Designing a minibinder against a YafQ family toxin

The target was a YafQ family toxin from a type II toxin-antitoxin system of Lactobacillaceae. Its site comprised a beta strand, the loops at either end and neighboring helices. The binder had 76 residues.

Target sequence: MRYQVKISKGFWESAKKLKQKYTNEEFSDIIEEIRESIILLANDGRLPEEYQDHILRRSPYLNHHEYHLYDDDVLVIYVRNENHLYLRFVEVTDHATLNKNSN

Starting binder: ERWIRLEREGVEIEYEVEGLSPEDQVEQIVWFMAGPGDIDASIRVLERLLDNDEATPEQRAVASRLLARLRAARAQ

Structure prediction before any mutation:
């Protein structure tokens, strides 16, 4: 099944903040991994097991999906809309940032 | 107000532009469609953006300036 993709401005804004943590070369690799994961997810409706895609169970991201890339350092947060068949990409972050927001 | 729909590898991607500067609107598209550091891909994405009838005059102005810089860089 093929999903349409929506990139929220929050996703871009969080990606720019993430750039401050990585070299230009590392950030380029991260963006490439994100792009590849988005294409896989849109085409297949799911990701391979190594991404560890799962539903978040607590605020502020209750019922959002989260998966891992870049050796588990980077987290992508997205939502699914099965009624309209789209995936909306909400945020890209790291474990330290996510833990602070959940406090 | 969605301003831009683009396709990558058979997937339709819509970029939210409301609340972003025209510079950020174009930059996010280049980053996610082409990837940083790929001048040829970035040029192709910018050319597609300029051909997109949903692009605003402000987006076109930014895209044209960036395209000129990338073409000059590639020629060197």
């Amino acid at each position: 099944m093929r999903y349409q993709v929506k990139i929220s401005k929050g996703f871009w804004e969080s990606a720019k903040k993430l750039k401050q943590k990585y070299t230009n070369e590392e950030f380029s690799d991260i963006i490439e991994e994100i792009r590849e994961s988005i294409i896989l997810l849109a085409n297949d409706g799911r990701l391979p097991e190594e991404y560890q895609d799962h539903i978040l169970r607590r605020s502020p991201y209750l019922n959002h999906h989260e998966y891992h890339l870049y050796d588990d350092d980077v987290l992508v947060i997205y939502v699914r809309n099965e009624n309209h068949l789209y995936l909306r990409f909400v945020e890209v972050t790291d474990h330290a940032t996510l833990n602070k927001n959940s406090n | 107000e969605r301003w831009i729909r683009l396709e990558r590898e058979g997937v339709e991607i819509e970029y939210e532009v409301e609340g972003l500067s025209p510079e950020d609107q174009v930059e996010q598209i280049v980053w996610f469609m082409a990837g940083p550091g790929d001048i040829d891909a970035s040029i192709r994405v910018l050319e597609r953006l300029l051909d997109n009838d949903e692009a605003t005059p402000e987006q076109r102005a930014v895209a044209s300036r960036l395209l000129a810089r990338l073409r000059a860089a590639r020629a060197q």

Every structure and binding effect described here was computed, not measured.

At the start, the binder's second strand paired with the target's strand through backbone hydrogen bonds to V5 and I7, while its first helix lay against target W12. Each step applied several mutations to the baseline, meaning the best design so far.

Step 1 introduced E12T, Q28R, F32V and N52H, and the predicted outcome was a large loss against the baseline. Binder E12 had hydrogen-bonded to target Q4, helix residues Q28 and F32 had rested on target W12, and N52 had no lasting contact. The variant could not be placed reliably on the target, so its contacts offered no explanation.

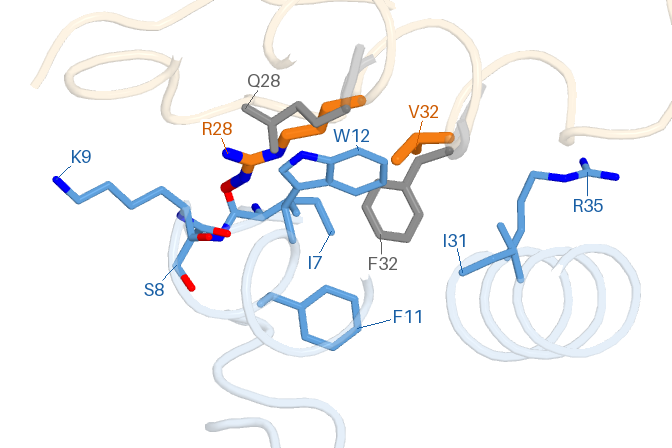
F32V and Q28R near target F11, W12 and I31, with old side chains gray, new ones orange and target residues blue. Only one of the repeated predictions is pictured each time, with dashes for its possible hydrogen bonds; a bond that most other predictions lack is treated as absent in the text.

Step 2 tried E16D, E18M, D24N and E27L, and predicted affinity diminished. The shorter D16 kept its strand pairing but no longer reached target K9, although the backbone of M18 gained a hydrogen bond there. Neutral N24 gave up the salt bridge to target K16. Removing acids beside these lysines may have been costly.

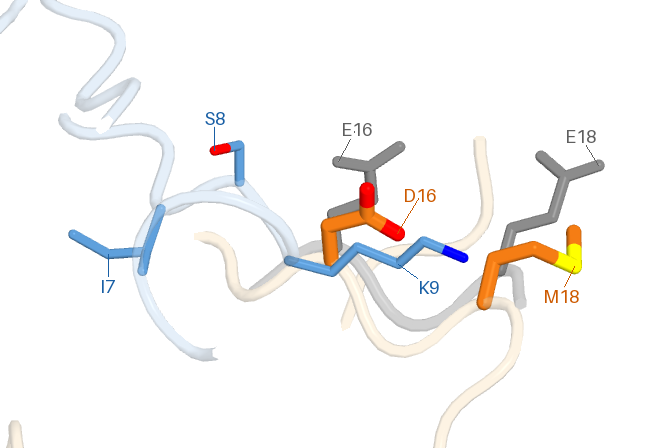
E16D and E18M beside target I7, S8 and K9.

In step 3, V11L with E16H weakened predicted binding. Binder V11, on the pairing strand, had nestled among target V5, I39 and A42; leucine lost I39. H16 kept its backbone bonds to target I7 but let go of S8 and K9. Either mutation could have been responsible.

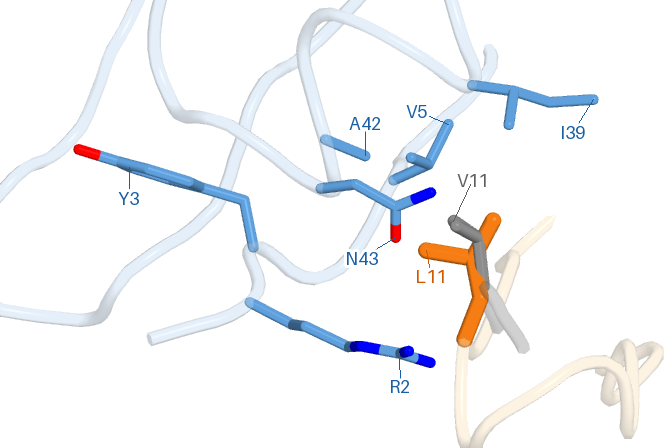
V11L among target V5, I39 and A42.

In step 4, grafting V11W and L20I onto the baseline loosened its modelled grip. Tryptophan touched target V5 and I39 but not A42, suggesting that extra bulk fitted this hydrophobic patch poorly. In the binder's loop, I20 kept target K9 but lost W12.

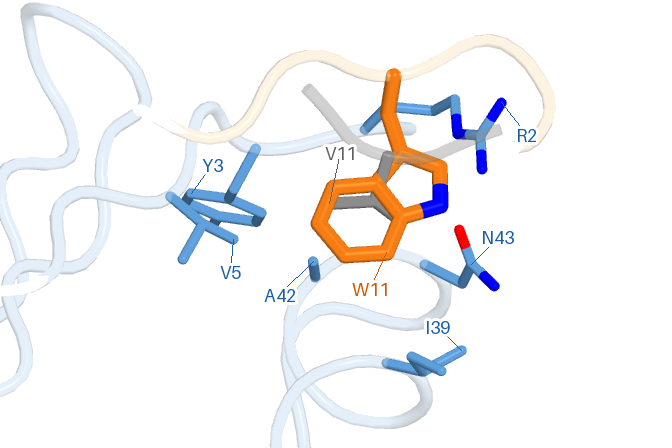
V11W among target V5, I39 and A42.

Step 5 combined E9N, E12T, G19S and D24E, and the result was poorer predicted binding. Loop positions 9 and 19 only grazed the target before and after. T12 lost the hydrogen bond to target Q4, while E24 preserved the salt bridge to target K16. These modest changes did not single out a cause.

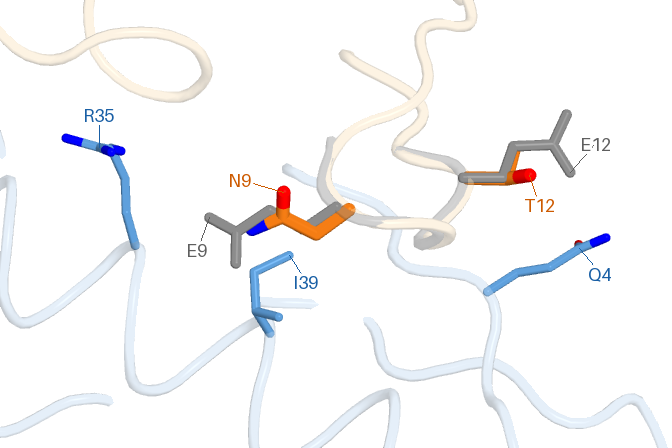
E12T and E9N near target Q4, R35 and I39.

In step 6, the E12T and W31A variant showed essentially unchanged predicted binding, and the baseline stayed. Binder W31 had spread from the first helix across target W12, K19, F27 and I31, whereas alanine touched only W12. T12 again lacked the bond to target Q4. Apparently neither that bond nor the broad tryptophan contact was essential.

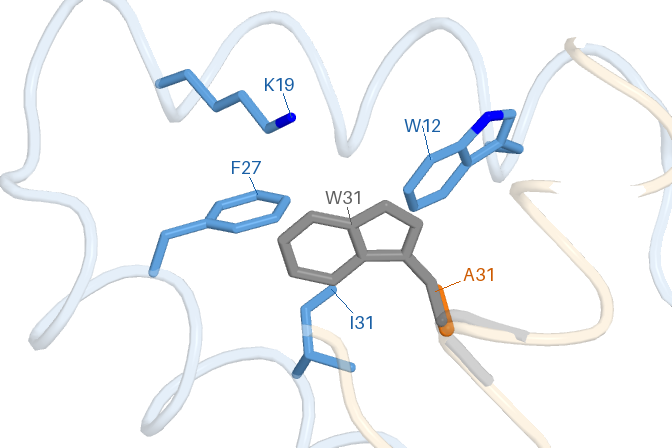
W31A facing target W12, K19, F27 and I31.

The predicted outcome of step 7, R2E with Y15H, was a loss. Binder position 2 had no persistent contact in either form. On the strand, Y15 had packed against target I7, which histidine scarcely reached. A smaller, polar ring was probably a poorer partner for isoleucine.

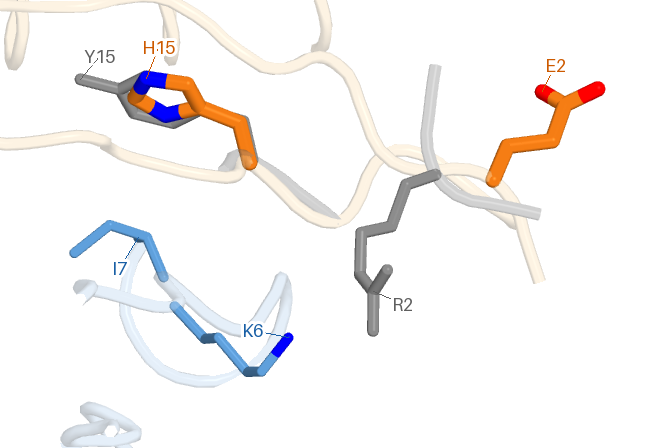
Y15H and R2E with target K6 and I7.

With V11L and D24F in step 8, predicted affinity fell sharply. This time L11 kept all of valine's partners and added target R2. F24 lay on target W12 and K16, but the salt bridge was gone, and binder L20 and E27 lost contact with that tryptophan. An aromatic ring seemed a poor replacement for the acid, though V11L may have contributed.

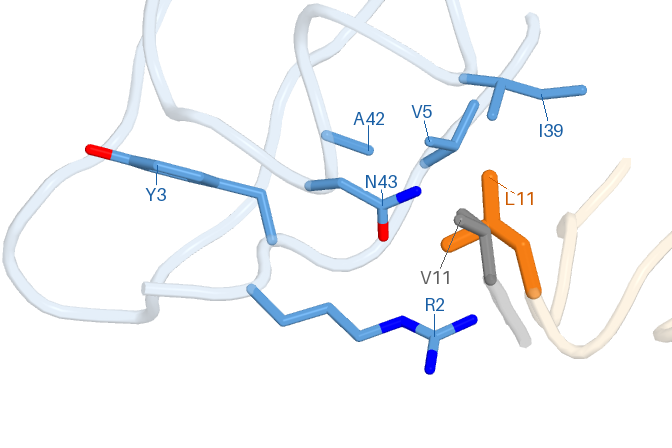
V11L near target R2, V5, I39 and A42.

In step 9, I13V, E27Q, Q28R and W31A greatly weakened predicted binding. Binder I13 had packed on target V5, and the other three on target W12. No dependable binding pose emerged. Q28R was shared with step 1 and became a suspect, perhaps because arginine sat badly near the target's lysines.

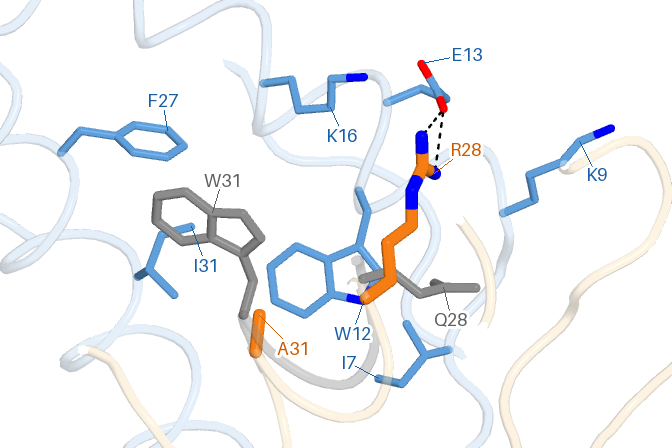
W31A and Q28R near target K9, W12, K16 and I31.

In step 10, adding E9R and Y15M improved the modelled grip, and this design became the baseline. Binder E9 had only brushed target I39; arginine packed against it and formed a salt bridge with target E36. The charge reversal plausibly turned an unfavorable neighbor into a partner. Flexible, hydrophobic M15 maintained the contact with target I7, and the backbone at binder positions 32 and 33 gained hydrogen bonds to target R35. Neither mutation was tested alone.

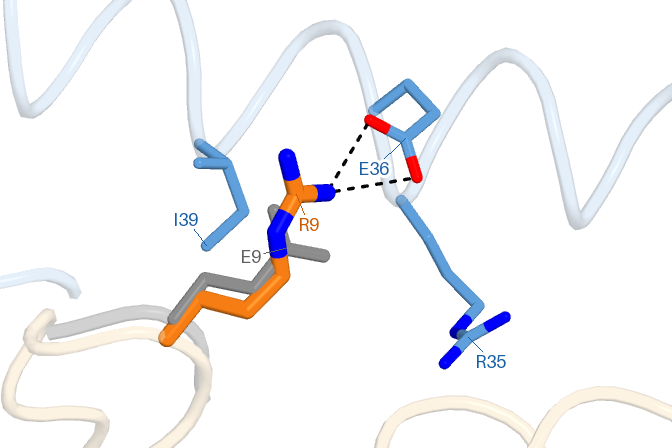
E9R beside target R35, E36 and I39.

Step 11 brought E12T, E27Q, F32V and L66Q, and the result was improved predicted binding. All four were carried forward. T12, a residue well suited to strands, kept the pairing with target V5, and neighboring binder I13 gained contact with target I7. Q27 left target W12 and replaced a salt bridge to target K16 with a hydrogen bond. V32 lost target F11 but retained W12 and R35, while position 66 stayed out of the interface.

The contacts did not clearly explain the gain. However, E12T, F32V and E27Q had all appeared in the collapses of steps 1 and 9, so their success here, albeit on a different baseline, deepened the suspicion of Q28R.

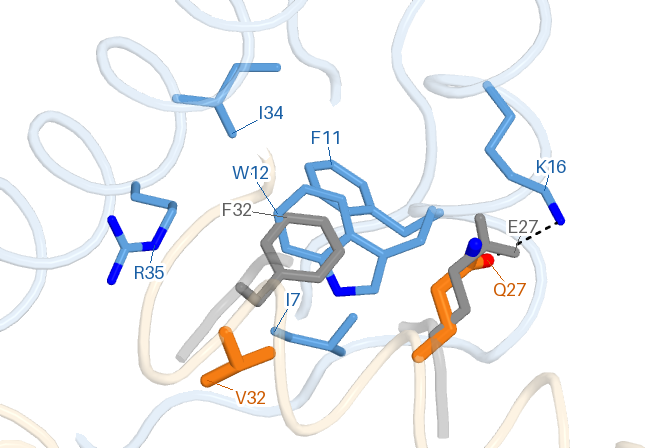
F32V and E27Q near target F11, W12, K16 and R35.

In step 12, the I13M, E14K, D24E and Q27I variant showed greatly reduced predicted binding. Its placement was too uncertain to read new contacts. Binder E14 had formed a salt bridge with target K6, so lysine there would be expected to repel. Isoleucine also could not supply Q27's hydrogen bond to target K16.

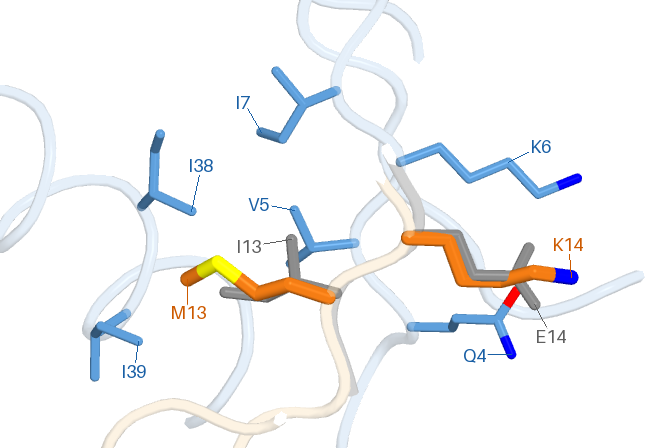
E14K and I13M near target V5, K6 and I7.

For step 13, T12E, E14V, L20Y and Q27E, the predicted outcome was a large loss. The two reversions restored the hydrogen bond to target Q4 and a salt bridge to target K16, and Y20 reached target E13 and the backbone of K9. Against that, V14 lost the salt bridge to target K6, and binder I13 lost target I7. The added contacts evidently did not compensate.

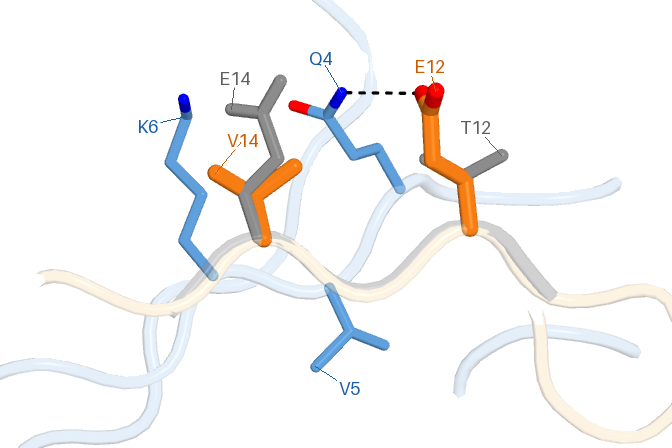
E14V and T12E beside target Q4, V5 and K6.

After E7K, E14L, M15V and A34G in step 14, predicted affinity declined. Binder position 7 made no lasting contact. L14 packed on target K6 without pairing its charge, the shorter V15 hardly reached target I7, and G34 lost a backbone hydrogen bond to target R35. Binder D24 and Q27 also released target K16, so the damage was widespread.

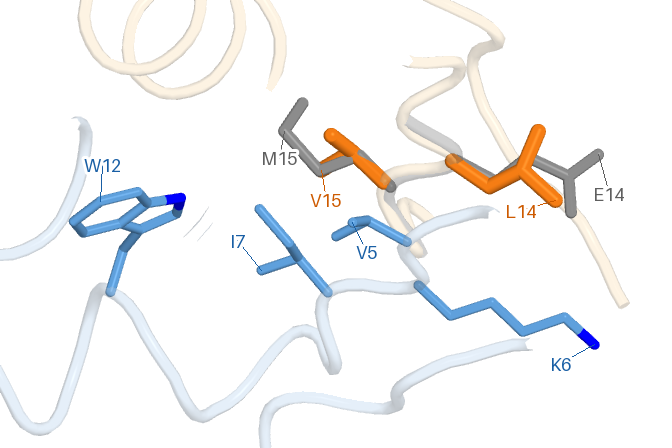
E14L and M15V near target K6, I7 and W12.

In step 15, E14R, M15F, E16N and L20V severely weakened predicted binding. R14 hydrogen-bonded to target Q4 instead of bridging to K6. F15 still packed on target I7, but N16 lost its backbone pairing there, and both N16 and V20 drew away from target K9. Removing two acids and adding a base probably suited this lysine-rich edge badly.

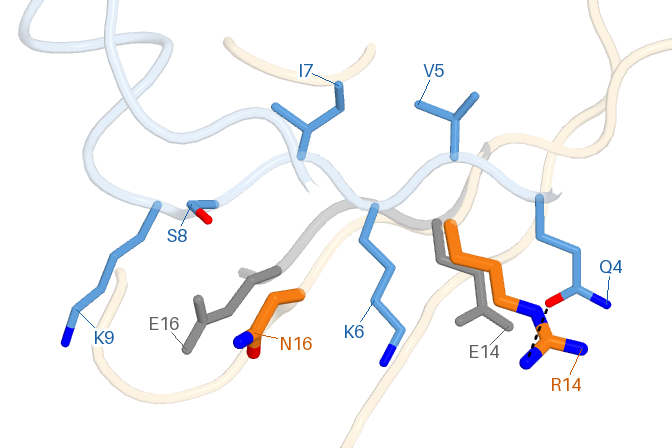
E14R and E16N along target Q4, K6, I7 and K9.

In step 16, grafting G10D, Q27L, G35M and P36F onto the baseline greatly loosened its modelled grip. D10 only skimmed the target, and L27 traded the hydrogen bond to target K16 for contact with W12. Binder P36 had rested on target S28 and I31; F36 instead lay on target R35, I38 and I39, with M35 also on R35. The whole binder shifted, perhaps because its compact glycine-proline loop had given way to bulky residues.

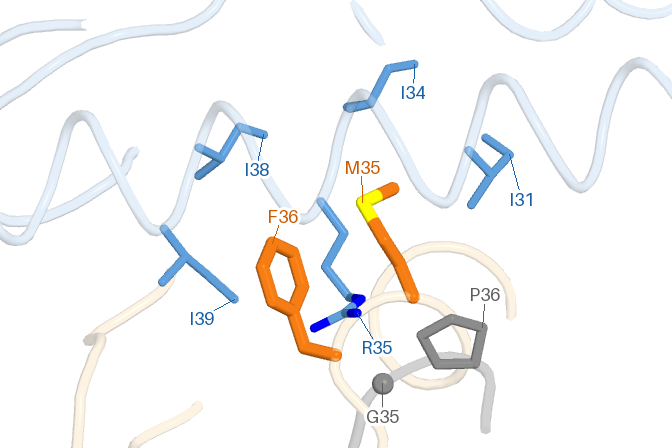
P36F and G35M near target I31, R35, I38 and I39, with the old binder overlaid on the new pose.

The best design overall came from step 11 and carried E9R, E12T, Y15M, E27Q, F32V and L66Q. It was predicted to bind far better than the start, with a confidently modelled interface.

Final binder: ERWIRLERRGVTIEMEVEGLSPEDQVQQIVWVMAGPGDIDASIRVLERLLDNDEATPEQRAVASRQLARLRAARAQ

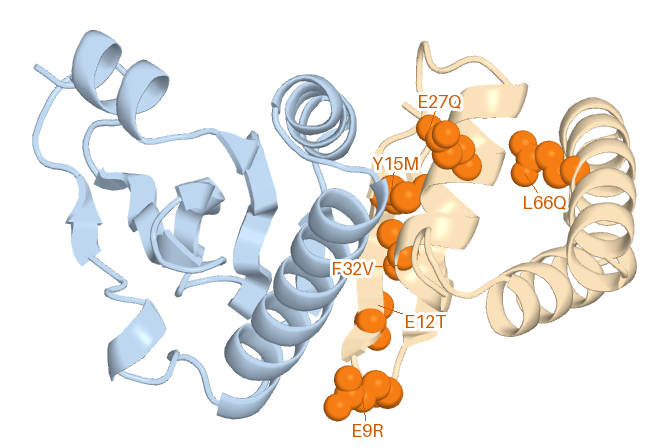
The final complex, with the target pale blue, the binder pale orange and side chains that differ from the start as orange spheres.

Because mutations came in groups, the lessons for single positions remained inferences. The predictions favored a binder strand paired with target V5 and I7, carrying a compact valine at 11 against target V5, I39 and A42, isoleucine at 13, and methionine at 15 on target I7. They favored complementary charges around it: binder R9 for target E36, E14 for target K6, E16 beside target K9, and D24, supported by Q27, for target K16. On the binder's helix, Q28, W31 and V32 covered target W12, though large aromatics at 31 and 32 appeared dispensable, and the backbone from 31 to 34 held target R35.

The predictions disfavored designs that removed the acids at binder positions 14, 16 or 24, enlarged 11, put histidine or valine at 15, placed arginine at 28, or filled the loop at 35 and 36 with bulky side chains.